# Editing a nanobody against a JAB domain-containing protein

The target was a JAB domain-containing protein from Paracoccaceae, possibly a single domain of a longer chain. The binder was a nanobody (VHH), and its site lay across several target strands and the neighbouring loops and helix.

Target sequence: MAHRETEQFRILFLDRKNVLIADEEQSKGTVDHVPVYPREVVKQALELNASALILVHNHPSGDPTPSEADITITHQIAHALTVMGITLHDHLIIGKSRELSFRAEGLI

Starting nanobody: EVQLVESGGGLVQAGESLRLSCAASGSDDLVIYMGWYRQPPGKQREGVAAILISGLPTYAESVKGRFAISKANAKNTVYLQMNSLRPEDTAVYYCKVLMLHGTYWGQGTQVTVSS

Co-folded model of the target and the binder:
Amino acid sequence: MAHRETEQFRILFLDRKNVLIADEEQSKGTVDHVPVYPREVVKQALELNASALILVHNHPSGDPTPSEADITITHQIAHALTVMGITLHDHLIIGKSRELSFRAEGLI
Amino acid sequence: EVQLVESGGGLVQAGESLRLSCAASGSDDLVIYMGWYRQPPGKQREGVAAILISGLPTYAESVKGRFAISKANAKNTVYLQMNSLRPEDTAVYYCKVLMLHGTYWGQGTQVTVSS
């Protein structure tokens, strides 16, 4: 709709039976990027008693190819979650006409 | 083994509507998202609409406002309501299901919109 398509980062929180607990948008208002901090992700997961997470975000360009930053933050989040006994199931990047799954691409 | 059953395609006149459905069965695996891709004649396959496990839909710009995606969780079934069809919507439409441990594609269903 608007000319300003912003990067939006969402986390799907799942319980031990893979039932969705919550779908949380992580920030808004920035046009260039959405800062995601592993400690905040872990904090939310623990507060919700989540057993697993799925990360979802869009690329304003419409190209779902992960950047180096996307790969780095995904691995940092996965590592932090693993230390706490929480599984990162996947990270989806949503483009305009296609999407990318980190798991399907072998990136996690 | 995972099976995808697609239905609802056909030949219609411009301005008319069709409803596609795709039911996934044969697995206890987590369904992360379900959606539709299409391949117009002579062109590459492109995403049309998808719906996450949370119910959040996404649409290609060319179909926003005309197409609506929905799902029935109890049946692992996704629907695509296609309104105000145009000749450029002519394509083979494929159901795609992303599960935690696999990606699955339907066989495709032809949608033909005559002017």
């Amino acid at each position: 709709m608007a000319h300003r398509e912003t990067e939006q980062f969402r986390i799907l929180f799942l319980d031990r039976k893979n039932v969705l607990i919550a779908d949380e948008e992580q920030s808004k208002g920035t046009v260039d990027h959405v800062p995601v901090y592993p400690r905040e992700v872990v904090k939310q997961a623990l507060e919700l008693n989540a057993s697993a997470l799925i990360l979802v975000h869009n690329h304003p360009s419409g190209d779902p190819t992960p950047s180096e930053a996307d790969i780095t933050i995904t691995h940092q989040i996965a590592h932090a979650l693993t230390v706490m006994g929480i599984t990162l199931h996947d990270h989806l990047i949503i483009g305009k006409s296609r999407e990318l799954s980190f798991r399907a691409e072998g990136l996690i | 083994e995972v099976q995808l059953v697609e239905s609802g395609g056909g030949l219609v006149q411009a301005g008319e509507s069709l409803r596609l459905s795709c039911a996934a069965s044969g697995s206890d695996d987590l369904v992360i998202y379900m959606g539709w891709y299409r391949q117009p004649p002579g062109k590459q396959r492109e995403g049309v609409a998808a719906i996450l496990i949370s119910g959040l839909p996404t649409y290609a710009e060319s179909v926003k406002g005309r197409f609506a995606i929905s799902k029935a969780n109890a049946k692992n079934t996704v629907y695509l309501q296609m309104n105000s069809l145009r000749p450029e919507d002519t394509a083979v439409y494929y159901c795609k299901v992303l599960m935690l441990h696999g990606t699955y594609w339907g066989q495709g269903t032809q949608v033909t919109v005559s002017s």

The site included the target's hydrophobic L12, I54, V56, L92 and I94, its charged R10, D23, E99 and R103, and the loop residues N18, H89 and S97. Residues are numbered sequentially along each chain, without an antibody numbering scheme.

All structures and binding effects described here were computed, and none was measured. Each round edited the running best, initially the starting nanobody, and was compared with it.

## Round 1: S54L and L56F

Together, the CDR2 edits S54L and L56F gave a large predicted loss. The binder's S54 had hydrogen-bonded to the target's D23, while L56 lay against the target's R10. The variant could not be placed reliably. Leucine cannot hydrogen-bond through its side chain, a plausible cost beside an aspartate, though the phenylalanine may also have contributed.

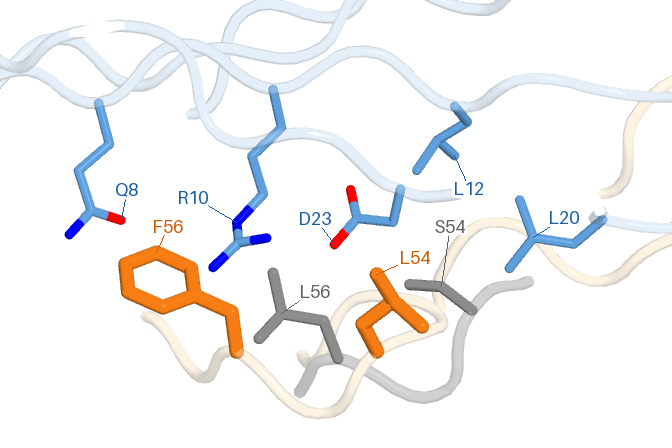
S54L and L56F near the target's R10 and D23, with old side chains in gray, new ones in orange and target residues in blue. The close-ups each come from a single predicted structure, whose polar contacts are dashed; the text goes by what most predictions agree on, which may be fewer bonds.

## Round 2: H101K

H101K, in CDR3, left predicted binding essentially unchanged and was not kept. The histidine had made no consistent contact, and the lysine only grazed the target's R103, suggesting a peripheral position.

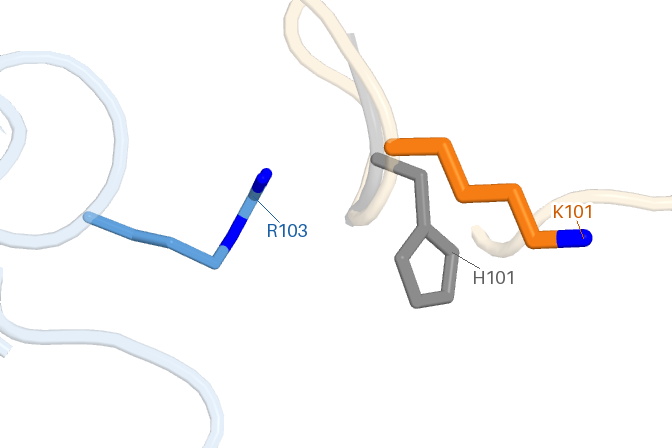
H101K beside the target's R103.

## Round 3: L56Y and T103V

L56Y with T103V was predicted to improve binding, and the variant became the running best. Tyrosine rested against the target's R10 as leucine had, and the binder's CDR3 position 103 still only brushed the target's A104. An aromatic ring can offer arginine a broad, favorable surface, but the contacts did not reveal which edit helped.

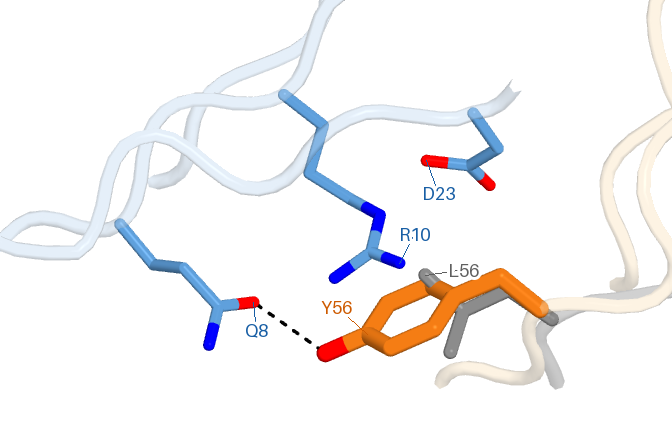
L56Y among the target's Q8, R10 and D23.

## Round 4: Y33L, T58V and L100K

The combination of Y33L, T58V and L100K was expected to be a much weaker binder and was discarded. In CDR1, leucine still touched the target's E99 but lost the tyrosine's hydrogen bond to it and its contact with L92. In CDR2, V58 packed more closely on the target's I94. In CDR3, K100 hydrogen-bonded to the target's H89 but lost contact with R103, whose like charge may have repelled it. The new contacts, including some elsewhere, apparently did not compensate.

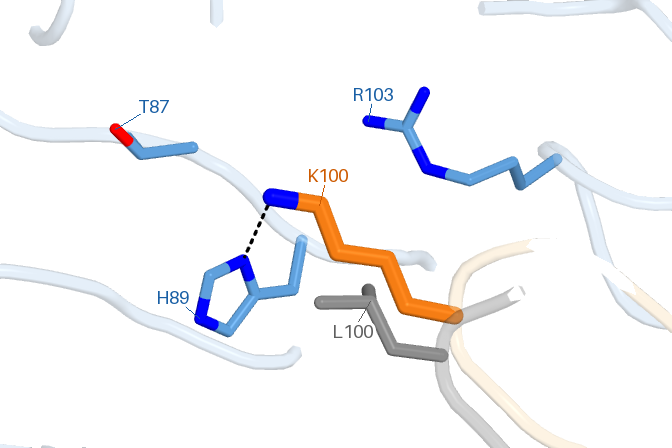
L100K near the target's T87, H89 and R103.

## Round 5: I53G

A large predicted loss followed I53G in CDR2. The isoleucine had only skimmed the target's L12, yet the variant had no dependable binding position. So light a contact hardly explains the result; glycine may have loosened the loop that presents the binder's L52 and S54.

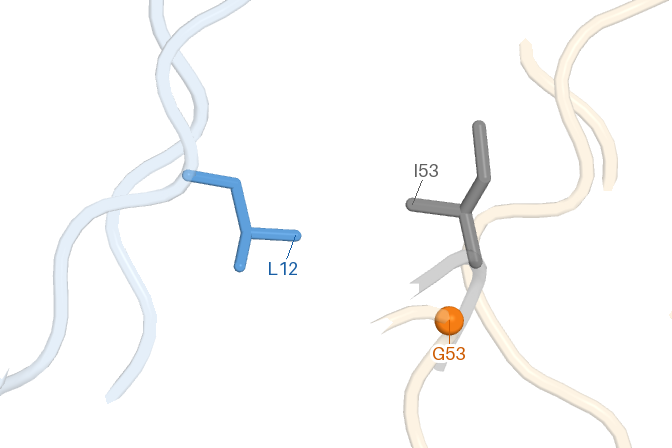
I53G beside the target's L12.

## Round 6: I32V and Y56L

I32V and Y56L together were predicted to impair binding, so neither was retained. Valine in CDR1 kept the contact with the target's I54, and leucine kept that with R10. The result fitted a preference for tyrosine at binder position 56 without isolating it.

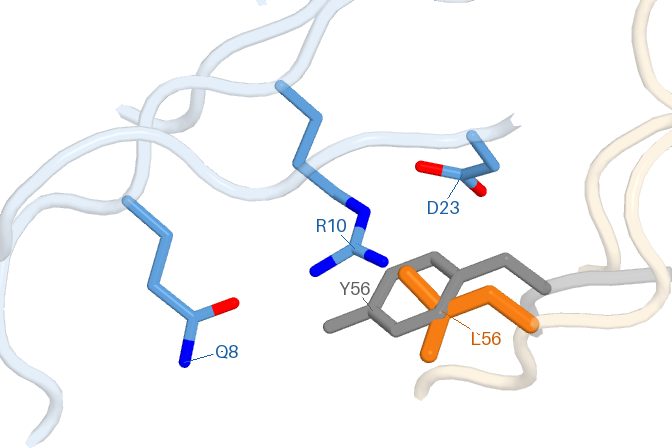
Y56L among the target's Q8, R10 and D23.

## Round 7: Y33R, T58D and H101K

Y33R, T58D and H101K produced a predicted gain, and all three entered the running best. Tyrosine had hydrogen-bonded to the target's E99 and touched L92; arginine formed a salt bridge with E99 and lay against I94. D58 made only glancing contacts with the target's M1 and I94, and K101 had no lasting partner. The binder's framework Y37 lost its hydrogen bond to E99. Charge pairing was the likeliest benefit, although this round could not separate the edits.

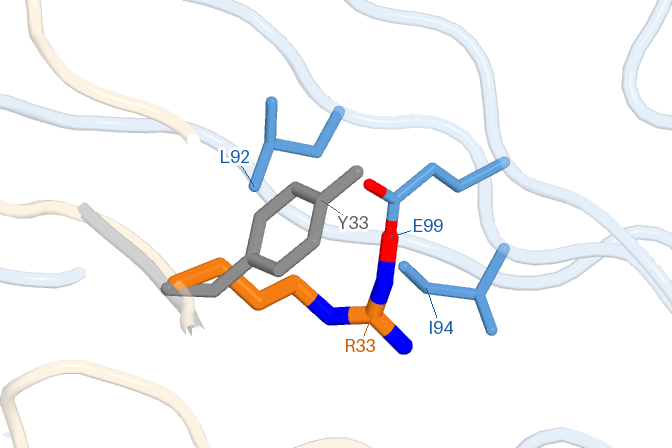
Y33R among the target's L92, I94 and E99.

## Round 8: L30Y, R33H and L100D

With L30Y, R33H and L100D, the nanobody was expected to bind far more weakly. The binder's L30, in CDR1, had rested on the target's N18, R33 had paired with E99, and L100 had packed against H89. No trustworthy arrangement emerged for the variant. Histidine, shorter and mostly neutral, was probably a poor substitute for arginine, but any of these edits could have been responsible.

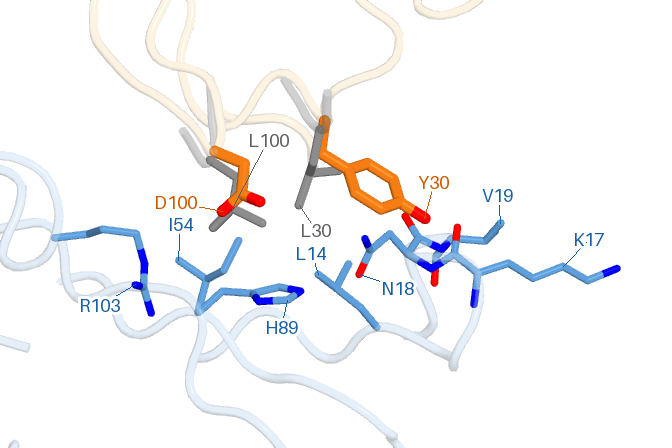
L30Y and L100D, with the variant laid onto the earlier design's pose, near the target's N18, H89 and R103.

## Round 9: R33W and L98T

R33W with L98T also brought a large predicted loss. Tryptophan stayed against the target's I94 and E99 but replaced the salt bridge with a hydrogen bond. In CDR3, L98 had covered the target's L92 and S101, whereas threonine merely grazed E99. The binder's Y37 and Y56 gained hydrogen bonds, which seemingly did not offset the lost charge and packing.

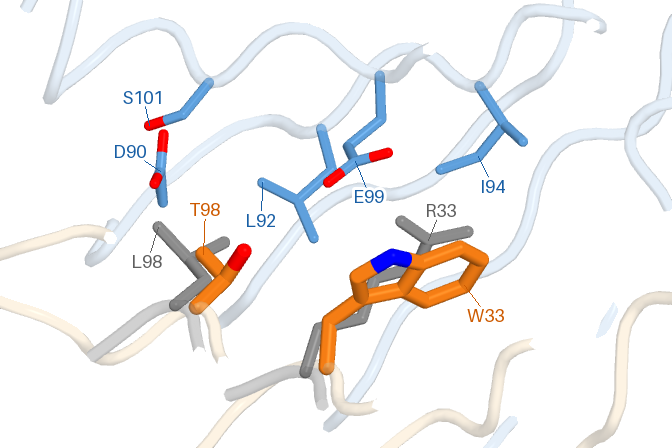
R33W and L98T near the target's L92, I94, E99 and S101.

## Round 10: R33Y

On its own, R33Y was predicted to impair binding severely. Tyrosine still touched the target's E99, but the salt bridge and the I94 contact disappeared, while the binder's Y56 and D58 gained hydrogen bonds elsewhere. This reversal isolated the value of arginine in this background, probably because it combines a positive tip with a long stem that can lie on hydrophobic residues.

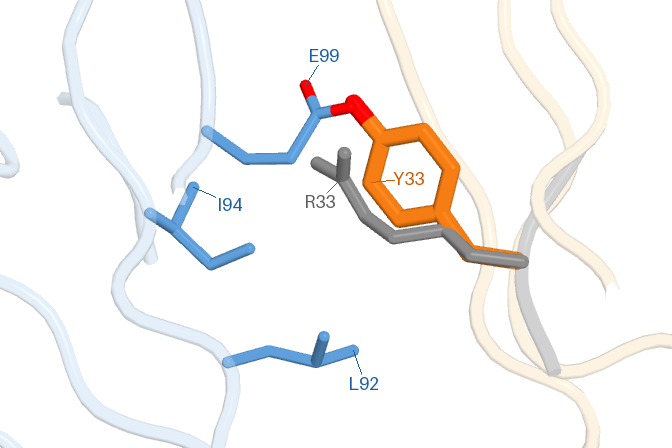
R33Y among the target's L92, I94 and E99.

## Round 11: L100W

L100W made for a much weaker predicted binder. Tryptophan kept leucine's contact with the target's H89 and added one with R103, so the contacts did not explain the loss. The bulky ring may have fitted poorly.

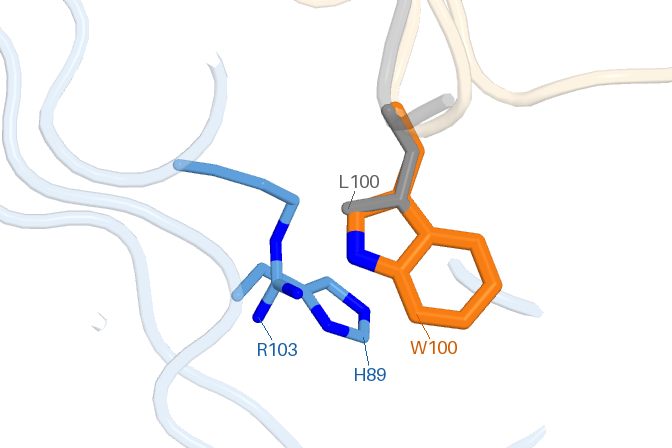
L100W beside the target's H89 and R103.

## Round 12: R33Y and Y56L

Reverting both R33Y and Y56L gave a large predicted loss. Tyrosine at binder position 33 touched the target's I94 but no longer engaged E99. L56 kept the target's R10 but not M1, and the binder's L98 lost contact with S101. Since R33Y alone had been so costly, the round said little about position 56.

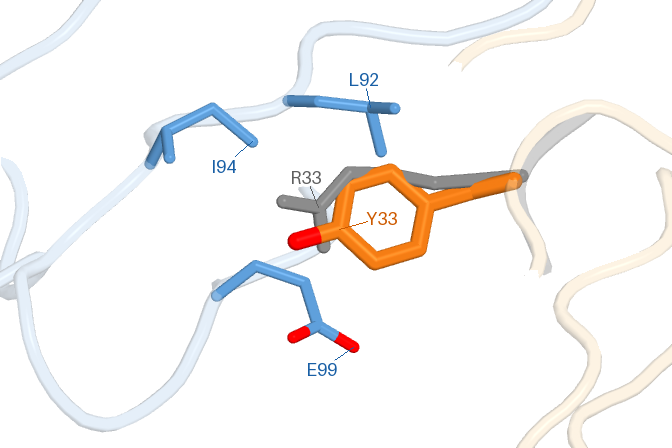
R33Y near the target's L92, I94 and E99.

## Round 13: I32T

The single edit I32T yielded a predicted gain and became part of the running best. Threonine packed against the target's I54, as isoleucine had, and the visible changes lay nearby. The binder's R33 reached the target's L92, Y37 recovered its hydrogen bond to E99, and L98 shifted from L92 and S101 to E99. The small, polar side chain may have let the interface settle differently. Size alone was an uncertain explanation, since valine had been part of a predicted loss in round 6.

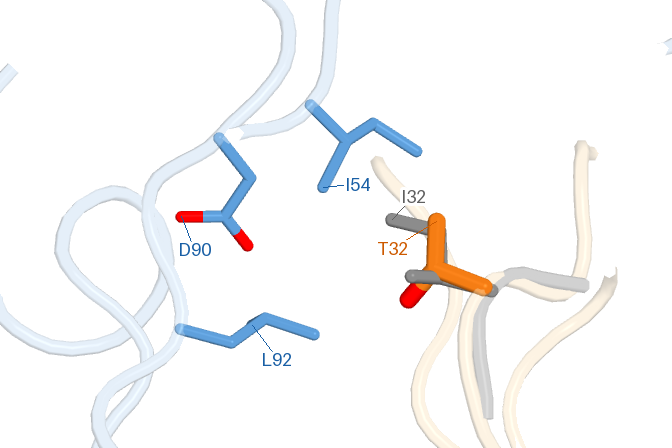
I32T near the target's I54, D90 and L92.

## Round 14: L98E and L100S

L98E and L100S were together predicted to weaken binding greatly. The two leucines had lain against the target's E99 and H89, respectively, and the variant found no convincing placement. Glutamate may have been repelled by E99, while serine offered less surface for packing.

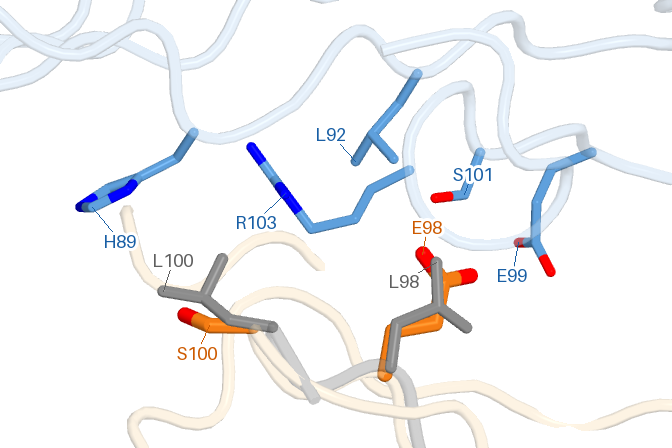
L98E and L100S, with the variant laid onto the earlier design's pose, near the target's H89, L92 and E99.

## Round 15: Y56D and K96R

The variant carrying Y56D and K96R was expected to be a weaker binder. Y56 had packed on the target's R10 and hydrogen-bonded to Q8; aspartate held neither, despite a charge complementary to R10. In CDR3, R96 preserved the lysine's salt bridge with the target's E99, but the binder's Y37 lost its hold on R98 and E99. Either the missing ring or the rearrangement around E99 could account for the loss.

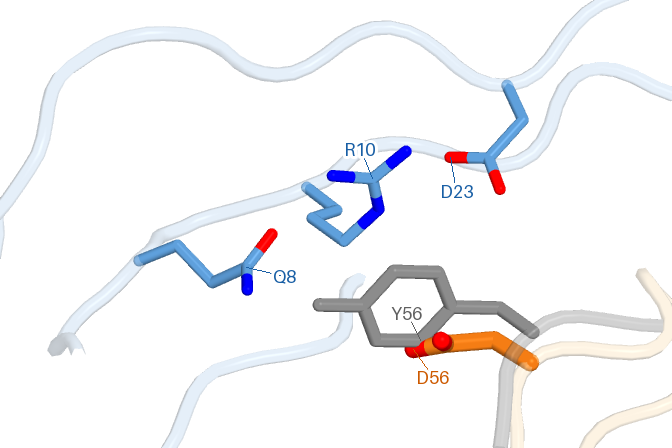
Y56D near the target's Q8, R10 and D23.

## Round 16: T32N, L52G and L98N

T32N, L52G and L98N led to a large predicted loss. The original side chains had packed against the target's I54, V56 and E99, respectively, and the variant's position was uncertain. Glycine removed a hydrophobic CDR2 contact and the asparagines added polarity, but their separate effects were unresolved.

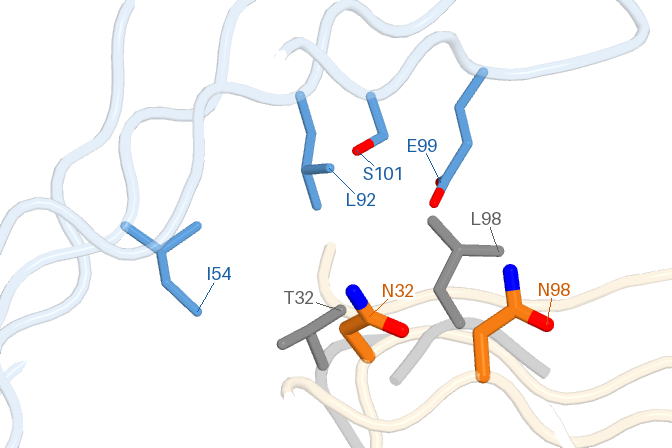
T32N and L98N near the target's I54, L92 and E99.

## The final design

The overall best came from round 13 and carried I32T, Y33R, L56Y, T58D, H101K and T103V. It was expected to be a much stronger binder than the start, and its interface was modelled with confidence.

Final nanobody: EVQLVESGGGLVQAGESLRLSCAASGSDDLVTRMGWYRQPPGKQREGVAAILISGYPDYAESVKGRFAISKANAKNTVYLQMNSLRPEDTAVYYCKVLMLKGVYWGQGTQVTVSS

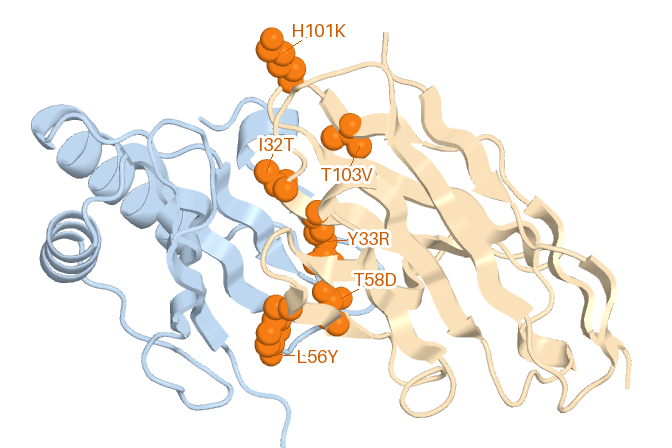
The final complex, with the target in pale blue, the binder in pale orange and side chains that differ from the start as orange spheres.

## What this target wants from a binder

The predictions favored surrounding the target's E99 with positive charges and hydrogen-bond donors: the binder's R33, K96 and Y37. Arginine at position 33, which also covered the target's L92 and I94, had particularly clear support. Beside it, threonine was preferred to isoleucine at position 32, against the target's I54.

In CDR2, the favored design placed hydrophobic L52 on the target's V56, small polar S54 at D23, and aromatic Y56 at R10 and Q8. The binder's L30, L98 and L100 supplied moderately sized packing groups against the target's N18, E99 and H89, and framework G47 made a backbone hydrogen bond with the target's S97. These preferences were less certain, because most of the positions were changed only in combination or not at all.

The predictions argued against giving up the binder's R33, placing glycine at position 53 or enlarging L100 to tryptophan. Combinations that put polar or charged residues at 98 or 100 also fared poorly, and extra contacts alone were no assurance of a predicted gain.